Substitutions in a minibinder against a CheY-like protein

The binder covers a patch of helices and loops on a CheY-like chemotaxis protein from Xanthobacter. Leucines, an alanine and aromatic rings make up the nonpolar part of this surface, with several glutamates along one side and an arginine and an aspartate at another edge.

The target sequence is: MNHVLIVDDEPEYLDELVEALAFRGLSTRSVGRGADALDVLAHDPDIRVVLTDMRMPDMDGVALVETVLGRFPTRDLRFLMMTGHAAEADMARAREVGVLRCFPKPLAFDALCDALVELGGVADAST

The binder has 92 residues and meets the patch mainly through two helices. Its starting sequence is: SAEAERQLVRVLARYYKWRQKLKDAEDDKEENGVTPDAKRRAKVARHMIALYMALQDYYSTKKGLDLPGLAKRYREENGVEEPPPVDRNAGQ

Here is the predicted structure of the unmutated complex.
């Protein structure tokens, strides 16, 4: 059961991030495009957290958040964002649409893991 | 535990893979000029190195594993040379 959906259009980065999170006991679902994220959300009601890259072709992260809120207005979803460039204007846009936190790349990975656990990710405590 | 040690060994394997990818990209820039592809590959590798360094710290600190000893054993068993230190304050 996956509580976190990750959206990032760089497939190599996405694959490594999913693997790194799995080492921390976080099982995540991932897609490379905003349209695919919408399909996953429609078919997986257990997702509680969406972590999206800010810059993606076709549908950037802010547009994705706005679209998700419009399509799933009764879902209790939390939004986090990753960015390769932390311009203040971009971070302000993210906050305005309801993104709780932006994580600049290279990610502060422990902080990301803590946020995912707190907001809806389930850590596997088995070692 | 034995499982945590196995996971740290897997983390180390990925860390050293990305250290080699960074070296390859930087060597490419030196030999063939700074191209957008070589810059992209180096940037991706630096991001992955940061992820796997955080995981190494996690296993050392939170799981109580002997990171220096396991990393040294990994390098010896796999013919990997110790890479140069990563400057965590680069650009400051």

All structures and outcomes here are computed, so each verdict comes from a prediction and not an assay. Each mutant is made from the running best, initially the starting design, and compared with it.

Explain what Leu55→Phe does to binding. It is predicted to impair binding severely. Leu55, on the binder's second helix, nestles among the target's Ala20, Phe23, Arg24 and Phe109. With phenylalanine there, the binder cannot be placed reliably on the target, so there are no new contacts to inspect. The ring is probably too bulky for a space that leucine fits. Leu55 stays.

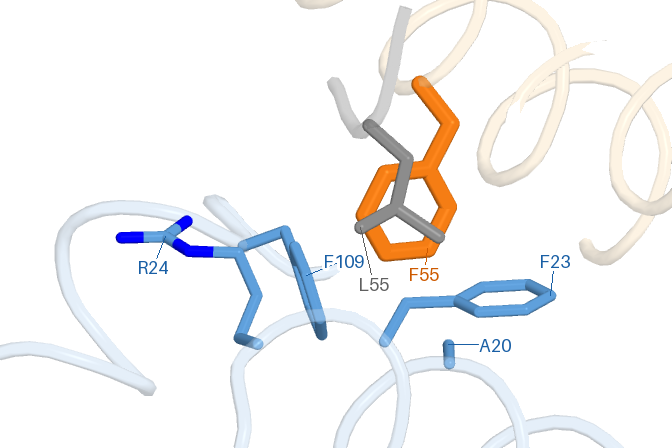
Leu55→Phe, with the old side chain in gray, the new one in orange, and target residues Ala20, Phe23, Arg24 and Phe109 in blue. These views use one predicted model apiece and draw its polar contacts as dashes; only those that persist from model to model count as bonds in the text.

Gain, loss or no change from Arg10→Lys? Essentially no change is predicted. Arg10, on the binder's first helix, forms a salt bridge with the target's Glu19 and rests against its Phe23. Lysine keeps the contact with the ring but drops the bridge, which suggests that this ion pair contributes little. The starting design remains the running best.

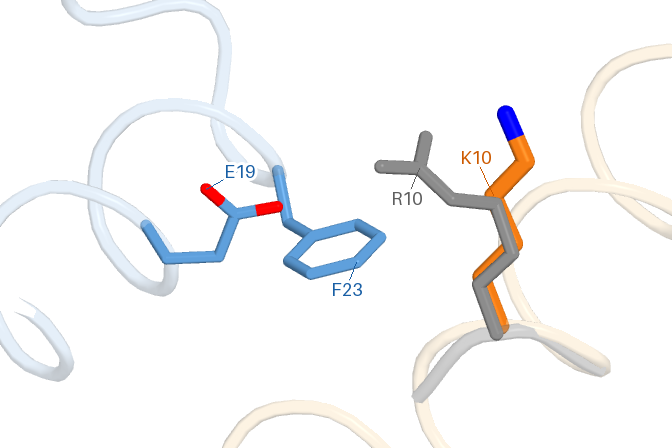
Arg10→Lys beside the target's Glu19 and Phe23.

How does Arg88→Leu change affinity for the target? It raises the predicted affinity. Arg88, in a loop near the binder's C terminus, has no lasting contact with the target, whereas leucine just grazes the target's Pro106. A nonpolar side chain may suit the proline ring, but so light a touch hardly explains the gain. Packing also shifts elsewhere: the binder's Met48 replaces its Trp18 against the target's Glu12, and its Leu51 trades the target's Leu107 for Glu16. The binder's Asp57 ends up near the target's similarly charged Asp110. Leu88 is carried forward.

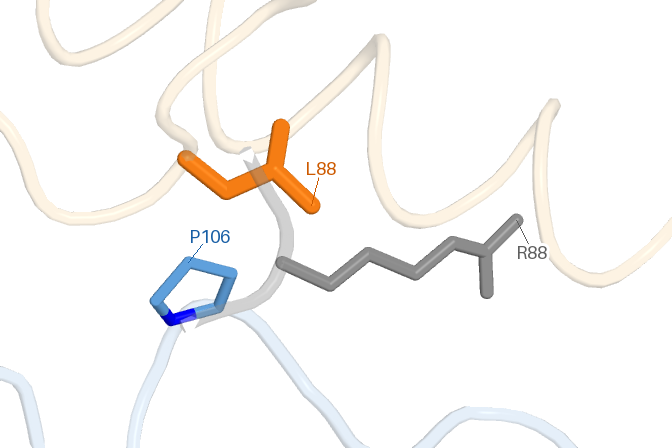
Arg88→Leu near the target's Pro106, with the old binder laid onto the new pose.

Tell me whether the Arg10→Lys mutant gains or loses affinity now that Leu88 is present. Neither; computed affinity is about unchanged. Lysine again holds on to the target's Phe23 and lets go of Glu19. A salt bridge from the binder's Arg40 to the target's Glu10 also disappears, while the binder's Trp18 returns to the target's Glu12. Arg10 is retained.

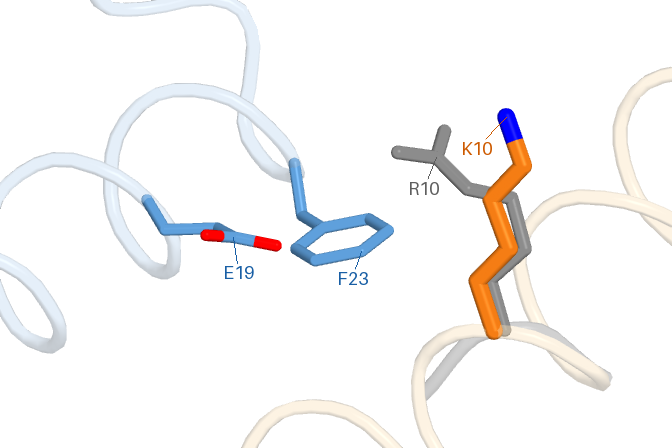
Arg10→Lys in the Leu88 background, with the target's Glu19 and Phe23.

Explain whether the Gln7→Val mutant gains or loses affinity compared with the running best. It loses predicted affinity. Gln7, on the binder's first helix, lies against the target's Phe23, and so does valine, so that contact does not account for the loss. Valine branches at its beta carbon, which may suit the helix less well or change the fit against the ring. Gln7 stays.

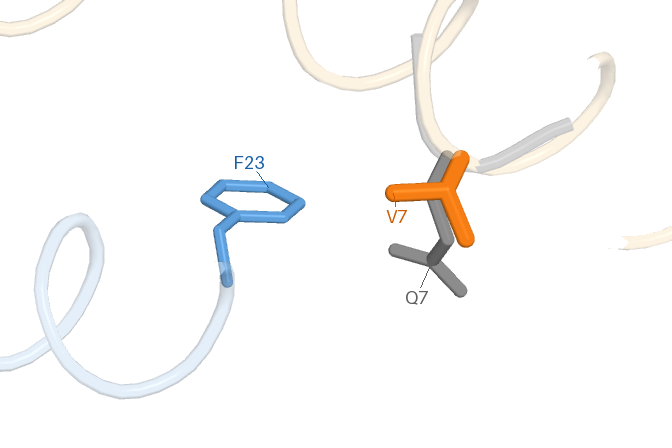
Gln7→Val next to the target's Phe23.

Is His47→Phe an upgrade? No, it is predicted to be a large downgrade. His47, on the binder's second helix, sits against the target's Tyr13, Lys105 and Pro106. Phenylalanine meets the same residues, and the binder's Leu51 slips off the target's Glu16, which is little to explain such a drop. The site may prefer histidine's smaller, polar ring, and the running best keeps it.

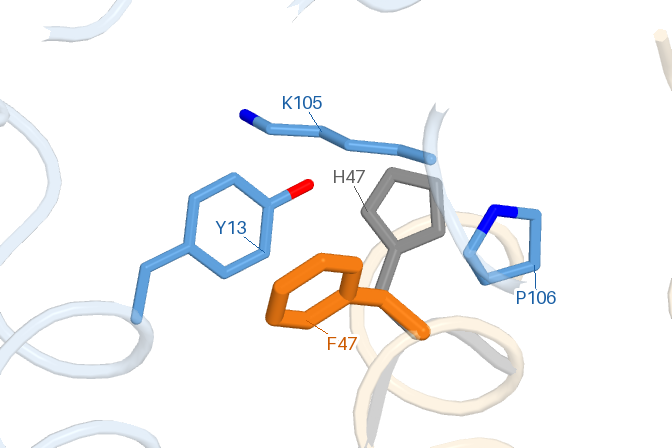
His47→Phe among the target's Tyr13, Lys105 and Pro106.

Explain what Asn89→Thr does to binding. It leaves modelled binding about the same. Asn89, in the binder's C-terminal loop, only brushes the target's Pro106, and threonine makes no consistent contact. Apparently there is little to lose here. The substitution is not carried forward.

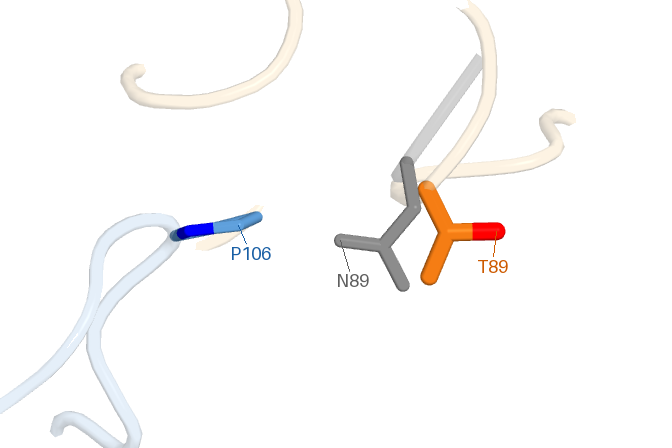
Asn89→Thr with the target's Pro106.

Gain, loss or no change from Tyr52→Gln? A large predicted loss. Tyr52, on the binder's second helix, both leans on the target's Glu16 and hydrogen bonds to it. Glutamine preserves only the hydrogen bond. The binder's Arg10, Leu51 and Leu55 also lose their packing against the target's Phe23, Ala20 and Phe109, respectively. The aromatic ring seems to support the surrounding interface in a way that a hydrogen bond alone cannot. Tyr52 stays.

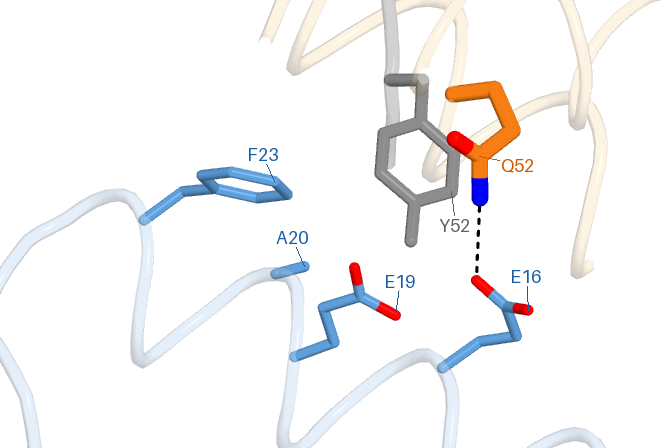
Tyr52→Gln with the target's Glu16, Glu19, Ala20 and Phe23.

How does Gln7→Ile change affinity for the target? It is expected to lower it. Isoleucine still touches the target's Phe23, and the binder even adds contacts, from Leu51 to the target's Leu107 and from Tyr52 to Phe23, so the contacts leave the loss unexplained. Valine and isoleucine are both nonpolar and beta-branched, and either trait could be the drawback. Gln7 is kept again.

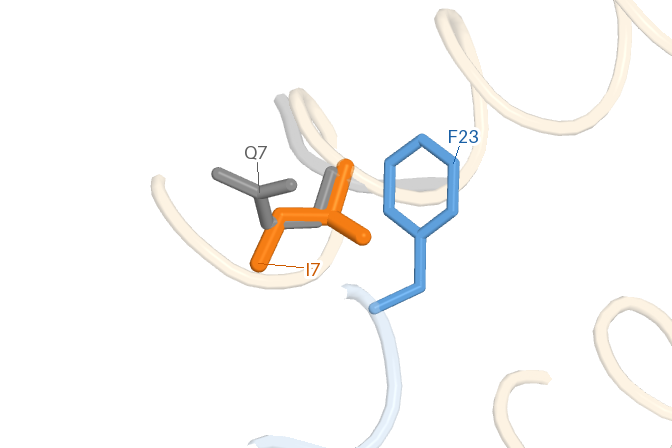
Gln7→Ile next to the target's Phe23.

Tell me whether the Tyr58→Thr mutant gains or loses affinity. It loses a great deal of predicted affinity. Tyr58, late in the binder's second helix, lies against the target's Arg24, while the short threonine scarcely reaches Arg24 or nearby Asp110. The binder's Lys62 also comes close to that arginine, putting positive charges together. Losing a broad ring surface, perhaps with added repulsion, is the likely cost. Tyr58 remains.

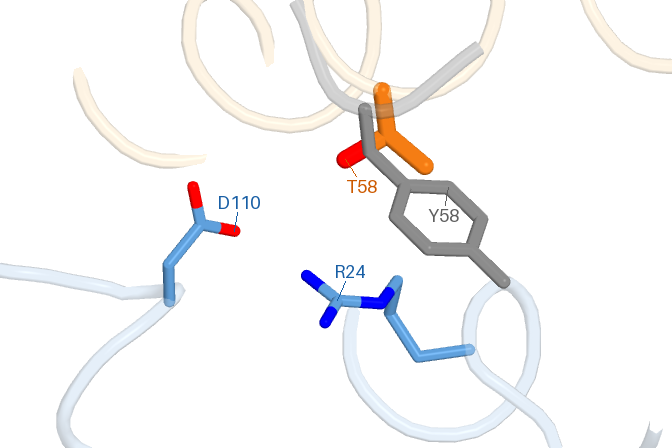
Tyr58→Thr near the target's Arg24 and Asp110.

Explain whether the Leu55→Trp mutant gains or loses affinity compared with the running best. Its computed affinity falls sharply. Where leucine fits among the target's Ala20, Phe23, Arg24 and Phe109, tryptophan yields no dependable bound arrangement. This echoes phenylalanine and suggests a limit on size or shape that extra hydrophobic surface cannot overcome. Leu55 stays.

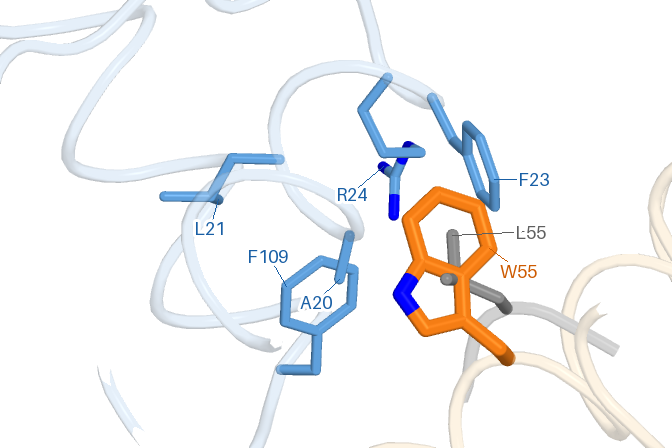
Leu55→Trp with the target's Ala20, Leu21, Phe23, Arg24 and Phe109.

Is Val44→Lys an upgrade? Yes, a predicted upgrade. Val44, on the binder's second helix, hardly reaches the target's Glu12. Lysine lies along Glu12 and forms salt bridges with both it and the target's Glu10, while the binder's Arg40 gives up its own bridge to Glu10. The binder's Trp18 also regains contact with Glu12. A long, positive side chain appears to suit this acidic edge better than a short, nonpolar one. Lys44 joins Leu88 in the running best.

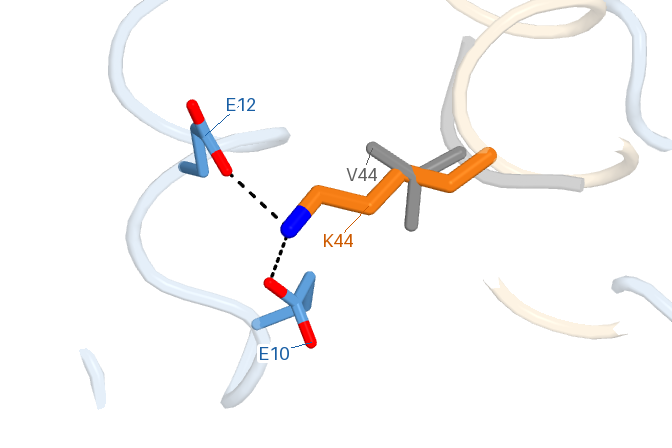
Val44→Lys beside the target's Glu10 and Glu12.

Explain what Leu88→Arg does to binding. It is predicted to impair binding. Restoring the original arginine to the binder's loop removes the faint contact with the target's Pro106 and puts nothing steady in its place. The contact remains a thin explanation, but leucine is now favored over arginine both with and without Lys44. Leu88 is retained.

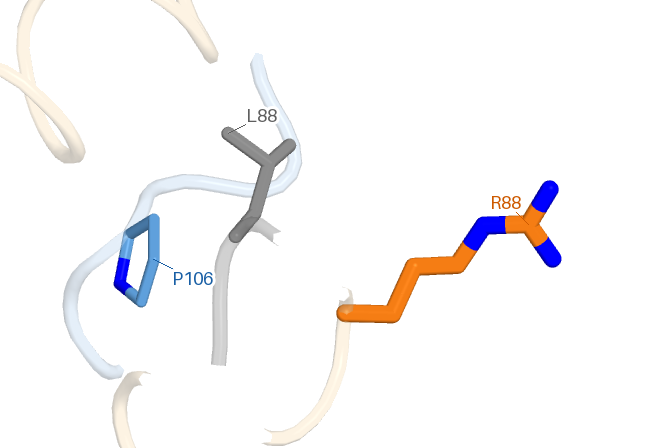
Leu88→Arg with the target's Pro106.

Gain, loss or no change from Tyr52→Arg? A large computed loss. Arginine exchanges tyrosine's hydrogen bond to the target's Glu16 for salt bridges with Glu16 and Glu19. However, the binder's Leu51 leaves the target's Ala20, its Arg14 stops packing against Glu19, and its Tyr59 loses a hydrogen bond to the backbone of the target's Phe23. As with glutamine, polar contacts seem unable to replace the ring's support of neighboring packing. Tyr52 stays.

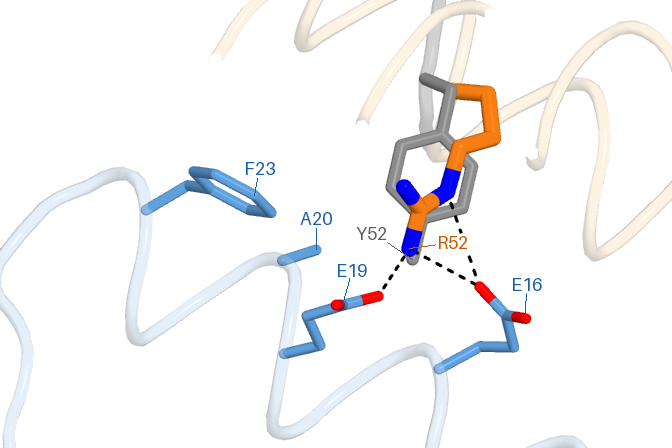
Tyr52→Arg with the target's Glu16, Glu19, Ala20 and Phe23.

How does Met48→Val change affinity for the target? It is expected to raise it. Met48, on the binder's second helix, touches the target's Glu12, Tyr13 and Glu16, and valine keeps only Tyr13 and Glu16. Around it, the binder's Lys21 gains a salt bridge to Glu12, its Lys44 settles against the target's Glu10, and its Leu51 regains the target's Leu107, although its Arg14 parts from the target's Glu19. The shorter side chain may give its neighbors room to fit better. Val48 is carried forward.

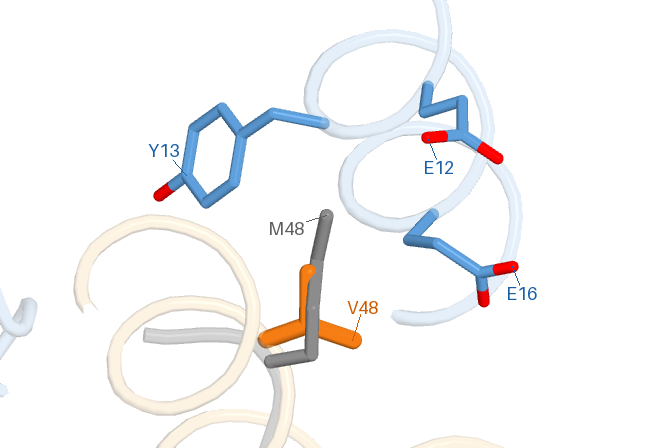
Met48→Val with the target's Glu12, Tyr13 and Glu16.

Tell me whether the Arg40→His mutant gains or loses affinity. Neither; predicted affinity is about the same. Arg40, on the binder's second helix, has no stable partner on the target in the running best, and histidine merely skims the target's Glu10. With the binder's Lys44 already pairing with that glutamate, position 40 probably has little to add. Arg40 stays.

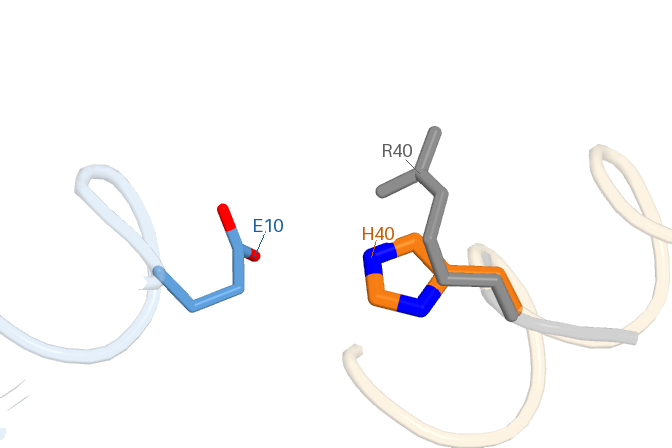
Arg40→His near the target's Glu10.

The best design overall carries Val44→Lys/Met48→Val/Arg88→Leu. It is predicted to bind far better than the start, and its interface is modelled with confidence. Its sequence is: SAEAERQLVRVLARYYKWRQKLKDAEDDKEENGVTPDAKRRAKKARHVIALYMALQDYYSTKKGLDLPGLAKRYREENGVEEPPPVDLNAGQ

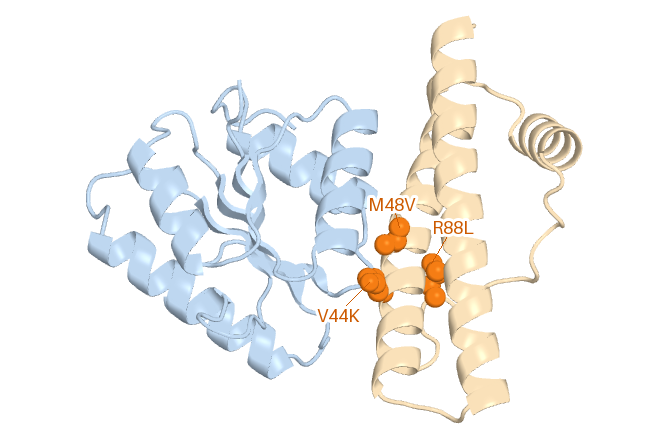
The whole final complex, with the target in pale blue, the binder in pale orange, and the side chains that differ from the start as orange spheres.

Against this target, the predictions favor an interface carried by the binder's second helix: leucine at 55 among the target's Ala20, Phe23, Arg24 and Phe109, tyrosine at 52 on Glu16, tyrosine at 58 on Arg24, and histidine at 47 beside Tyr13, Lys105 and Pro106. The binder's Trp18, Leu51 and Tyr59 add contacts, though no mutant tests them. Toward the acidic edge, the predictions favor a long, positive lysine at binder position 44 and a compact valine at 48. They also prefer glutamine at 7 and leucine over arginine at 88, and are indifferent to the substitutions tried at 10, 40 and 89. They argue against large aromatics at 55, phenylalanine at 47, nonpolar beta-branched residues at 7, and giving up the tyrosine ring at 58 or at 52, even when the latter brings new salt bridges.